# Tuning a minibinder against a Blautia obeum DUF5640 protein

The surface covered by the binder on this DUF5640 domain-containing protein from Blautia obeum consisted mostly of β-strands and their connecting loops. It included a strand available for backbone pairing, with an isoleucine and an arginine at one end, and a hairpin rich in acidic residues.

Target sequence: MKKTKVLAVICAISMFVGGCQSDPKKQIIGTWEFDEGFTITFMDDGTFLDDDGRIITGVYSFADDKICLTSQMVSGIRSTNTAMYTYEINGDELTLEDDDQEMVGTKE

Starting 79-residue minibinder: NRRIKRGIVEFKVRVRPIRKDGKNVIRGEIGRSIWSQILEIDVDEVTEEQIEDFRDYAIETAREIAERNGWEYRIRELN

Here is the predicted structure of the unmutated complex.
């Protein structure tokens, strides 16, 4: 790191974190109700629960502006699902987007 | 689920036999965008009929996903 002052700006930004841009890893925690009527709950242990009338659980992680959700199910056939979305959190609104769809949820 | 539809969704489907942990496995891969689903079943012996049956299953899985979301779609089978 070049200057402690850049880190001090970052640290001052961190001291401004009360007003600083939120950490998406903390902002995303909770239950989001999507306009389509399903919910996704993100837990602080890195797991999620997707309730679309069927309960699907898995793990999530962040990479830049993307969130990756991975779940596994076994019912005679092993199934591993991986979804990666571009995400945006604006207050109580979460947007998840890929090439095929955009989903908007509101925090409960 | 399905707030914005972006034209025709293309599902890429590949079904192939593999060896995994000393077992014969038939693996189906279904992909759209950067979403994927990997389906696997252990088999005692790999036959063409099993591969074709699993391919039909993988294609049906993709179809069900598209229909549940109201997507217009097409299937692209890969080798």

All structures and binding changes described here were predicted by computation, and none was measured.

In the starting model, the binder's fourth strand paired with the target's backbone at Arg78, Thr80 and Thr82, while binder Arg32 reached the target's acidic hairpin. Each mutant carried one substitution in the binder and was compared with the working design, the best sequence up to that point.

## 1. Trp71Phe

Trp71Phe was predicted to boost binding. Tryptophan at this loop position had rested against target Gln101, whereas the smaller phenylalanine reached both Asp100 and Gln101. The backbone of binder Asn1 also gained hydrogen bonds to target Asp35 and Val104, although binder Arg2 left target Phe38. A compact ring may have let the binder settle more closely around the hairpin. This mutant became the working design.

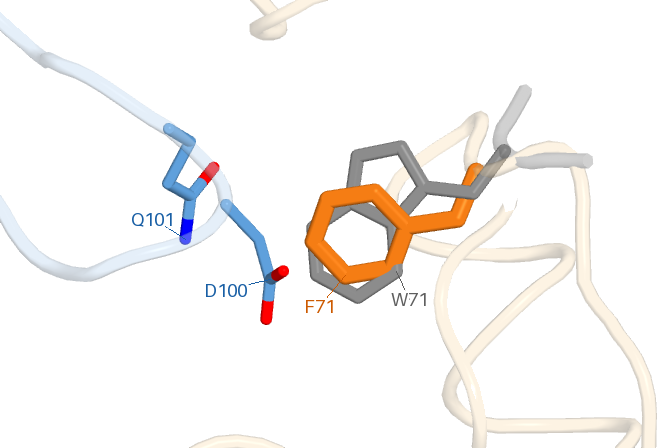
Trp71Phe beside target Asp100 and Gln101, with the old side chain in gray, the new one in orange and target residues in blue. The close-ups each come from a single predicted structure, whose polar contacts are dashed; the text counts only contacts that most of the models share.

## 2. Ile41Val

With Ile41Val, computed binding went down sharply. Isoleucine on the fourth strand had packed against target Ile77, and the mutant had no reliable bound structure. Valine is just one methylene group shorter, and the contacts did not explain so large an effect.

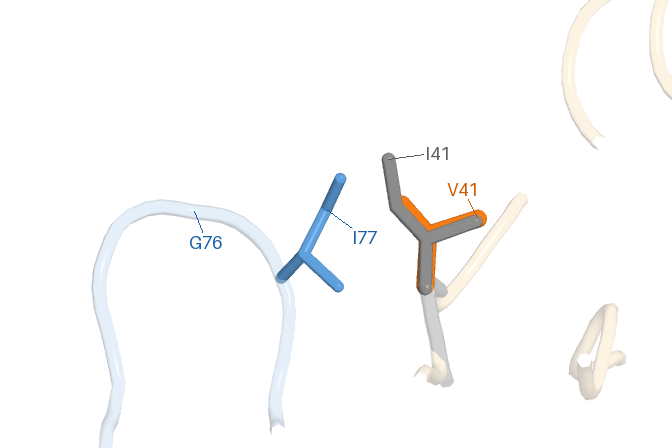
Ile41Val overlaid on the earlier pose, near target Gly76 and Ile77.

## 3. Phe71Tyr

Phe71Tyr was computed to be strongly unfavorable. The ring still touched target Asp100 but no longer Gln101. Binder Lys5 also stopped packing against target Gln101, and binder Asn1 lost the hydrogen bonds to target Asp35 and Val104. Tyrosine adds only a hydroxyl, which suggested that this spot had little tolerance for extra length or polarity at the ring's tip.

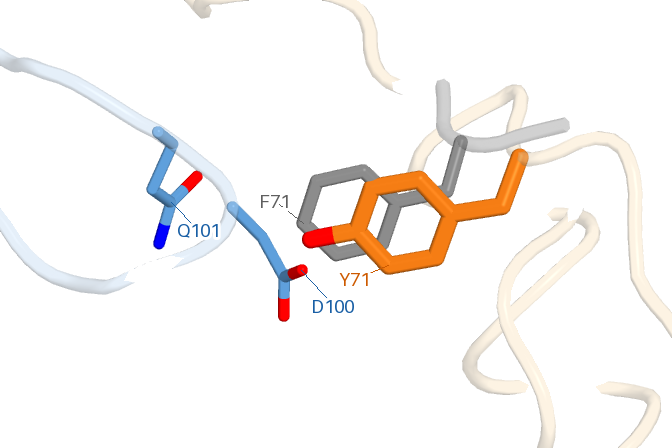
Phe71Tyr with target Asp100 and Gln101.

## 4. Tyr57Asp

Tyr57Asp was expected to reduce affinity greatly. From the binder's first helix, tyrosine had lain against target Ile77; with aspartate, the complex could not be modelled with confidence. A short, charged side chain would cover that hydrophobic residue poorly and might also destabilize the helix.

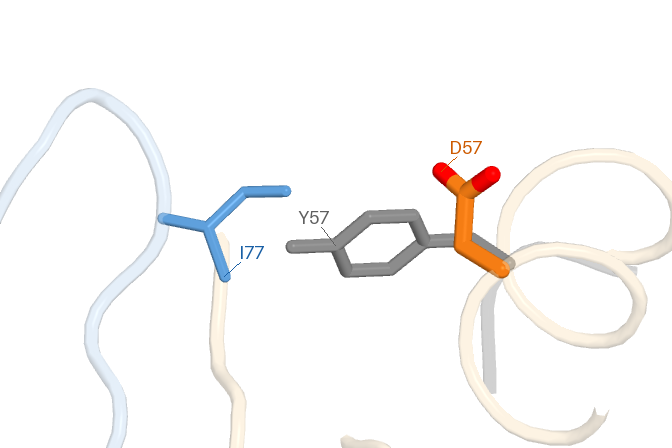
Tyr57Asp superimposed on the earlier pose, next to target Ile77.

## 5. Leu39Asp

Computed binding also fell steeply for Leu39Asp. Leucine in the fourth strand had packed against target Ser79, and no dependable pose emerged for the mutant. Aspartate is a poor strand former and is costly to shield from water, so it may have disturbed both the packing and the strand pairing.

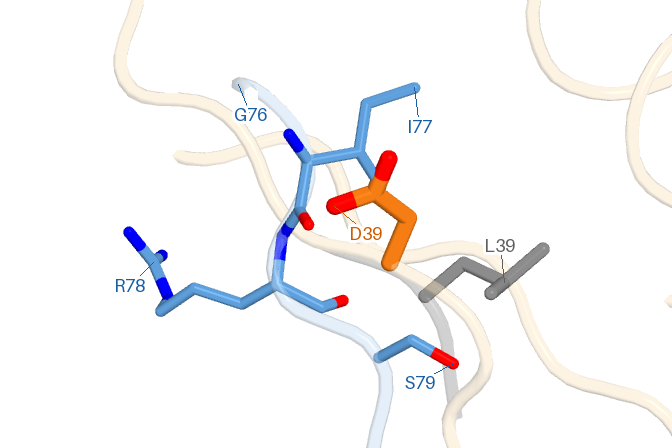
Leu39Asp overlaid on the earlier pose, alongside target Gly76, Ile77, Arg78 and Ser79.

## 6. Arg32Asn

Arg32Asn was predicted to be highly deleterious. Arginine on the third strand had formed salt bridges with target Asp98 and Asp100, whereas the mutant's placement was uncertain. Short and uncharged, asparagine could probably neither reach both carboxylates nor offset their charge.

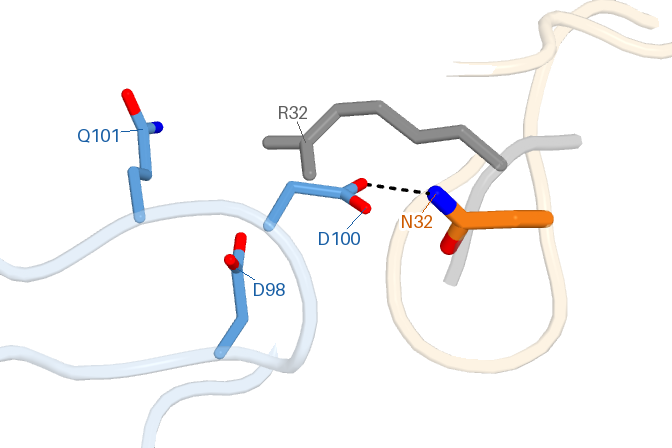
Arg32Asn with target Asp98, Asp100 and Gln101.

## 7. Lys5Gly

Lys5Gly was predicted to diminish binding. This loop lysine had formed a salt bridge with target Glu97, packed against Glu97, Asp100 and Gln101, and hydrogen-bonded to the backbone of Asp98 and Asp100. Glycine kept no stable contact. Binder Asn1 and Arg2 also lost interactions with target Val104 and Met103, respectively, suggesting that the lysine helped hold the binder's N-terminus against the hairpin.

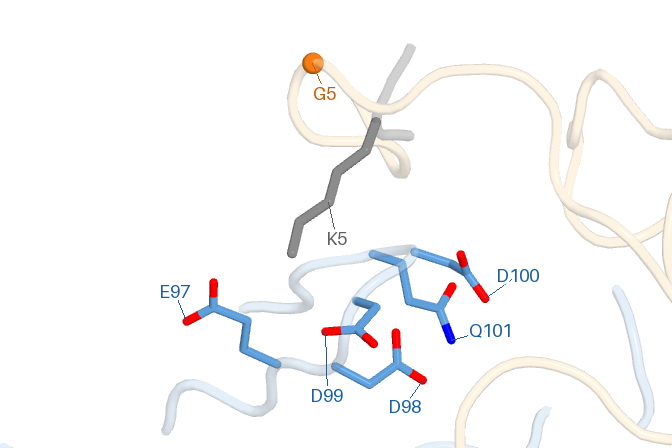
Lys5Gly beside the target segment from Glu97 to Gln101.

## 8. Ile4Glu

A large drop in computed binding followed Ile4Glu. Isoleucine on the first strand had only grazed target Asp100 and Gln101, and glutamate made no lasting contact. Although binder Ser33 gained packing against target Asp99, the backbone hydrogen bonds from binder Asn1 to target Asp35 and Val104, and from binder Arg3 to target Glu102, disappeared. A negative charge near the acidic hairpin, or poorer packing within the binder, may have displaced the strand.

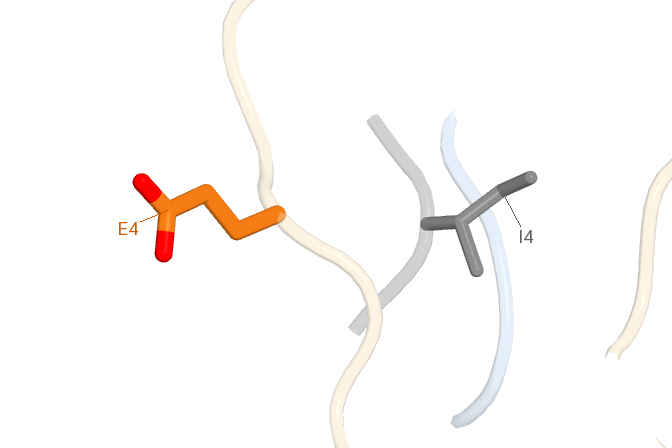
Ile4Glu with the earlier binder laid onto the new pose and no target residue near enough to draw.

## 9. Glu40Val

Glu40Val was computed to be very unfavorable. Valine preserved this fourth-strand position's backbone hydrogen bond and packing with target Arg78, but could not form glutamate's salt bridge. Binder residues 33 to 35 picked up contacts, while binder Asn1 and Lys5 lost hydrogen bonds. Backbone pairing with Arg78 was apparently not enough without the matching charge.

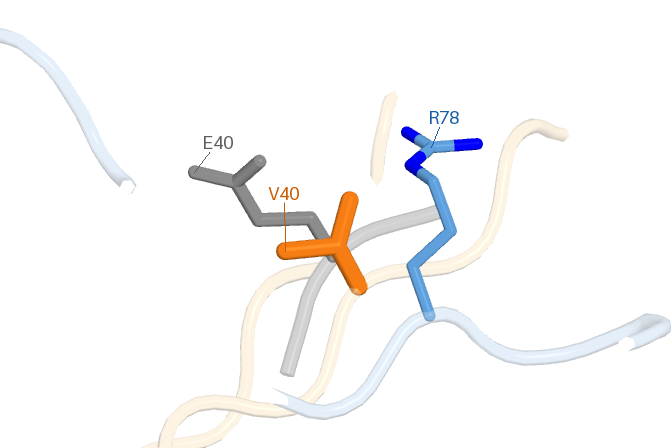
Glu40Val with target Arg78.

## 10. Arg32Gln

Arg32Gln was expected to reduce affinity severely. Arginine's salt bridges to target Asp98 and Asp100 were no longer possible, and the binder could not be placed reliably. Glutamine is longer than asparagine yet fared similarly, which pointed to a need for arginine's charge, perhaps together with its reach.

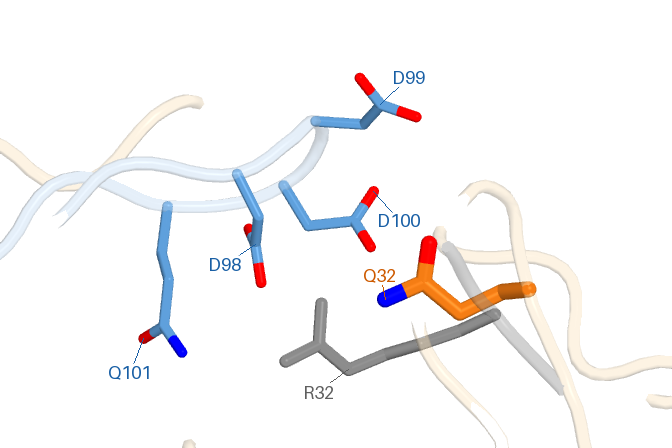
Arg32Gln overlaid on the earlier pose, facing target Asp98, Asp99, Asp100 and Gln101.

## 11. Arg2Gln

For Arg2Gln, computed binding went down. Glutamine on the first strand retained the hydrogen bond to target Gln101 and the packing against Met103, but traded a salt bridge with Asp35 for packing against Glu36. Binder Asn1 gained packing on target Asp35 and lost its backbone bond to Val104. The new contacts apparently did not make up for those lost.

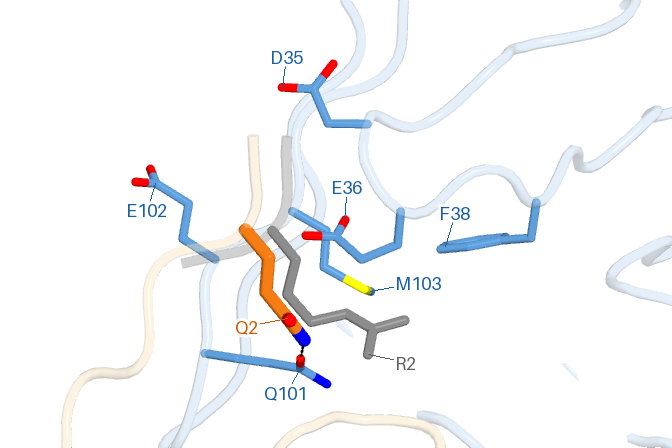
Arg2Gln among target Asp35, Glu36, Phe38, Gln101, Glu102 and Met103.

## 12. Phe71Val

Phe71Val was predicted to diminish binding greatly. Where phenylalanine had packed against target Asp100 and Gln101, valine merely brushed Gln101. Binder Ile34 and Trp35 gained packing, but binder Asn1 and Lys5 lost hydrogen bonds. Taken with tryptophan and tyrosine, this suggested a narrow preference: valine seemed too small, and the other rings too large or too polar.

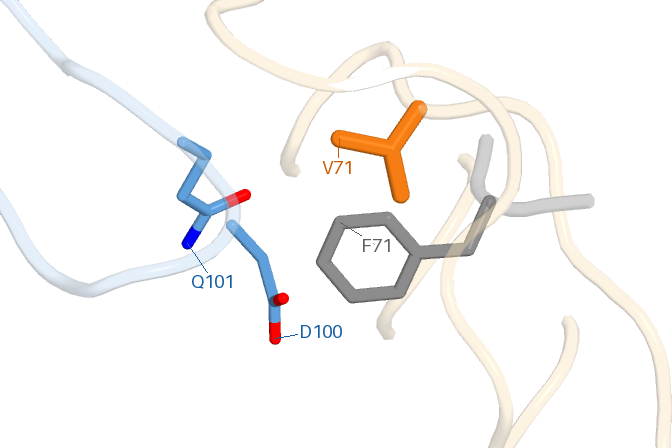
Phe71Val near target Asp100 and Gln101.

## 13. Gln37Leu

Gln37Leu was computed to be strongly unfavorable. Glutamine in the fourth strand had hydrogen-bonded to target Ser79 and Asn81 and packed against the latter; the mutant yielded no trustworthy complex. Leucine is similar in size but cannot form side-chain hydrogen bonds, so it was probably a poor match for these polar neighbors.

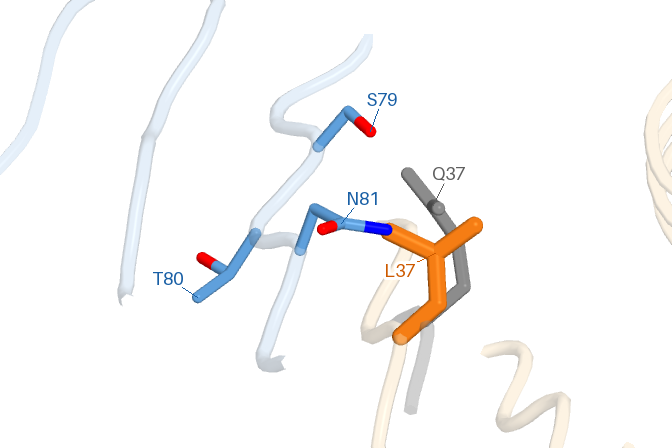
Gln37Leu superimposed on the earlier pose, opposite target Ser79, Thr80 and Asn81.

## 14. Glu40Arg

Glu40Arg was predicted to be severely deleterious, and no convincing pose was found. The charge reversal replaced the salt-bridge partner of target Arg78 with a side chain likely to repel it. Together with the valine mutant, this supported a preference for negative charge here.

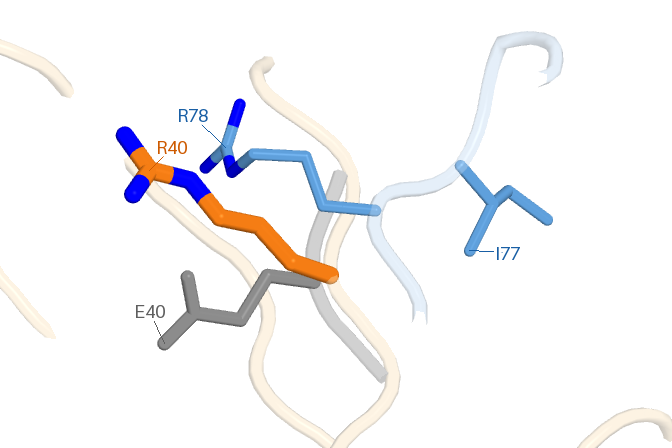
Glu40Arg overlaid on the earlier pose, beside target Ile77 and Arg78.

## 15. Ile34Gly

Ile34Gly was expected to enhance affinity. Isoleucine, in the loop before the fourth strand, had made only marginal contact with target Thr82 and Met84. Glycine formed a backbone-to-backbone hydrogen bond with Met84, extending the strand pairing. Binder Ser33 gained a hydrogen bond and packing with target Asp99, and binder Trp35 packed against target Asn81, though binder Gln37 lost its hydrogen bond to that residue. Glycine's small size and conformational freedom probably let the loop approach more closely. This mutant, which retained Phe71, became the working design.

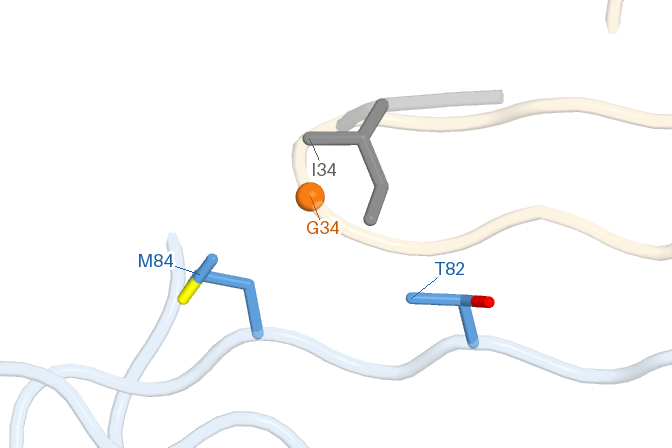
Ile34Gly with target Thr82 and Met84.

## 16. Ile41Asp

Ile41Asp was predicted to be roughly neutral and was not kept. Aspartate packed against target Ile77 as isoleucine had, while binder Leu39 lost its contact with that residue. This argued against a strict need for hydrophobicity at position 41 and left the valine result unexplained, although the two were tested in different working designs.

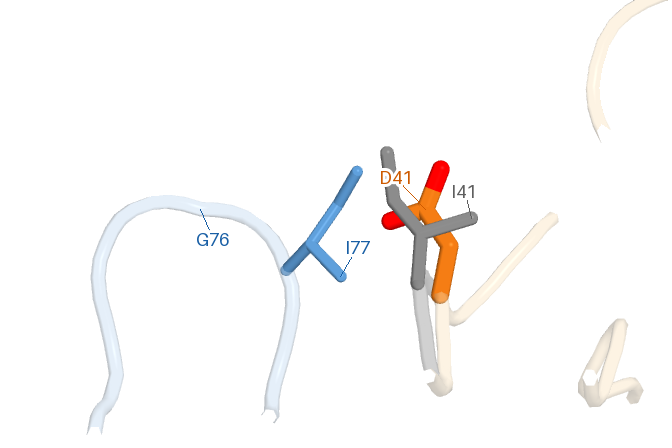
Ile41Asp next to target Gly76 and Ile77.

## 17. Arg14Thr

Arg14Thr left computed binding essentially unchanged. Neither side chain at this second-strand position made persistent contact with the target, so the lost charge probably had no partner there. The working design kept arginine.

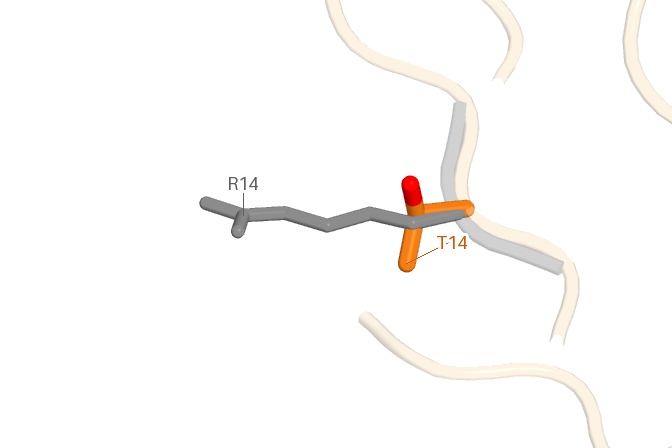
Arg14Thr, with no target residue close enough to be shown.

## 18. Val9Lys

Val9Lys was computed to be unfavorable. Like valine, lysine on the second strand packed against target Asp100, but it formed no salt bridge. Binder Phe71 lost its packing on target Gln101, and binder Asn1 lost a backbone bond to target Phe34. The longer side chain may have crowded the hairpin without gaining anything from its charge.

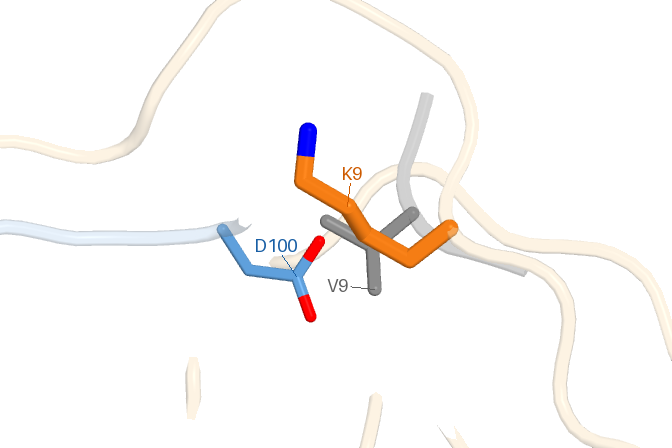
Val9Lys against target Asp100.

## The resulting design

The best design overall was Trp71Phe+Ile34Gly. Its interface was modelled with confidence, and its predicted binding was far better than that of the starting design.

Final sequence: NRRIKRGIVEFKVRVRPIRKDGKNVIRGEIGRSGWSQILEIDVDEVTEEQIEDFRDYAIETAREIAERNGFEYRIRELN

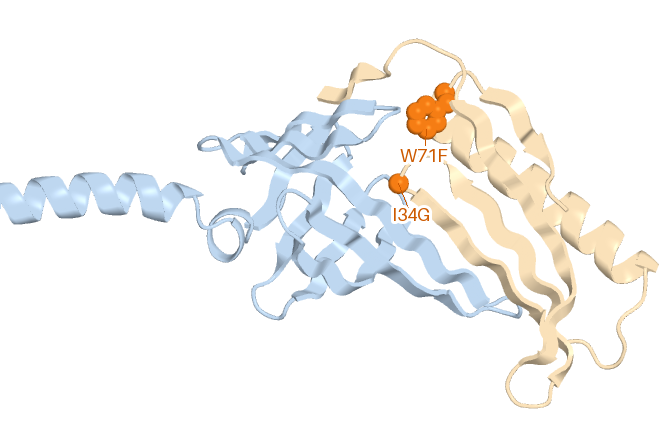
The whole final complex, with the target in pale blue, the binder in pale orange and the substituted positions as orange spheres.

## What this target wants from a binder

The predictions favored backbone pairing in two places. Binder Gly34, Ser36, Ile38 and Glu40 paired with target Met84, Thr82, Thr80 and Arg78, with glycine preferred over isoleucine at position 34. Binder Asn1 and Arg3 paired with target Val104 and Glu102, and many unfavorable mutants lost bonds in this N-terminal region, even when the substitution lay elsewhere.

Among side chains, the models favored positive charge toward the target's acidic residues, from binder Arg32, Lys5 and Arg2, and negative charge from binder Glu40 toward target Arg78. They preferred polar Gln37 opposite target Ser79, the nonpolar bulk of Leu39 and Tyr57 around target Ile77, and phenylalanine at position 71 against target Asp100 and Gln101.

The predictions argued against removing or reversing those charges, placing acidic residues at binder positions 4, 39 or 57, and adding lysine at position 9 simply because an aspartate lay nearby. Position 14 accepted threonine and position 41 accepted aspartate, but the computed penalty for Ile41Val showed that even a conservative substitution needed checking.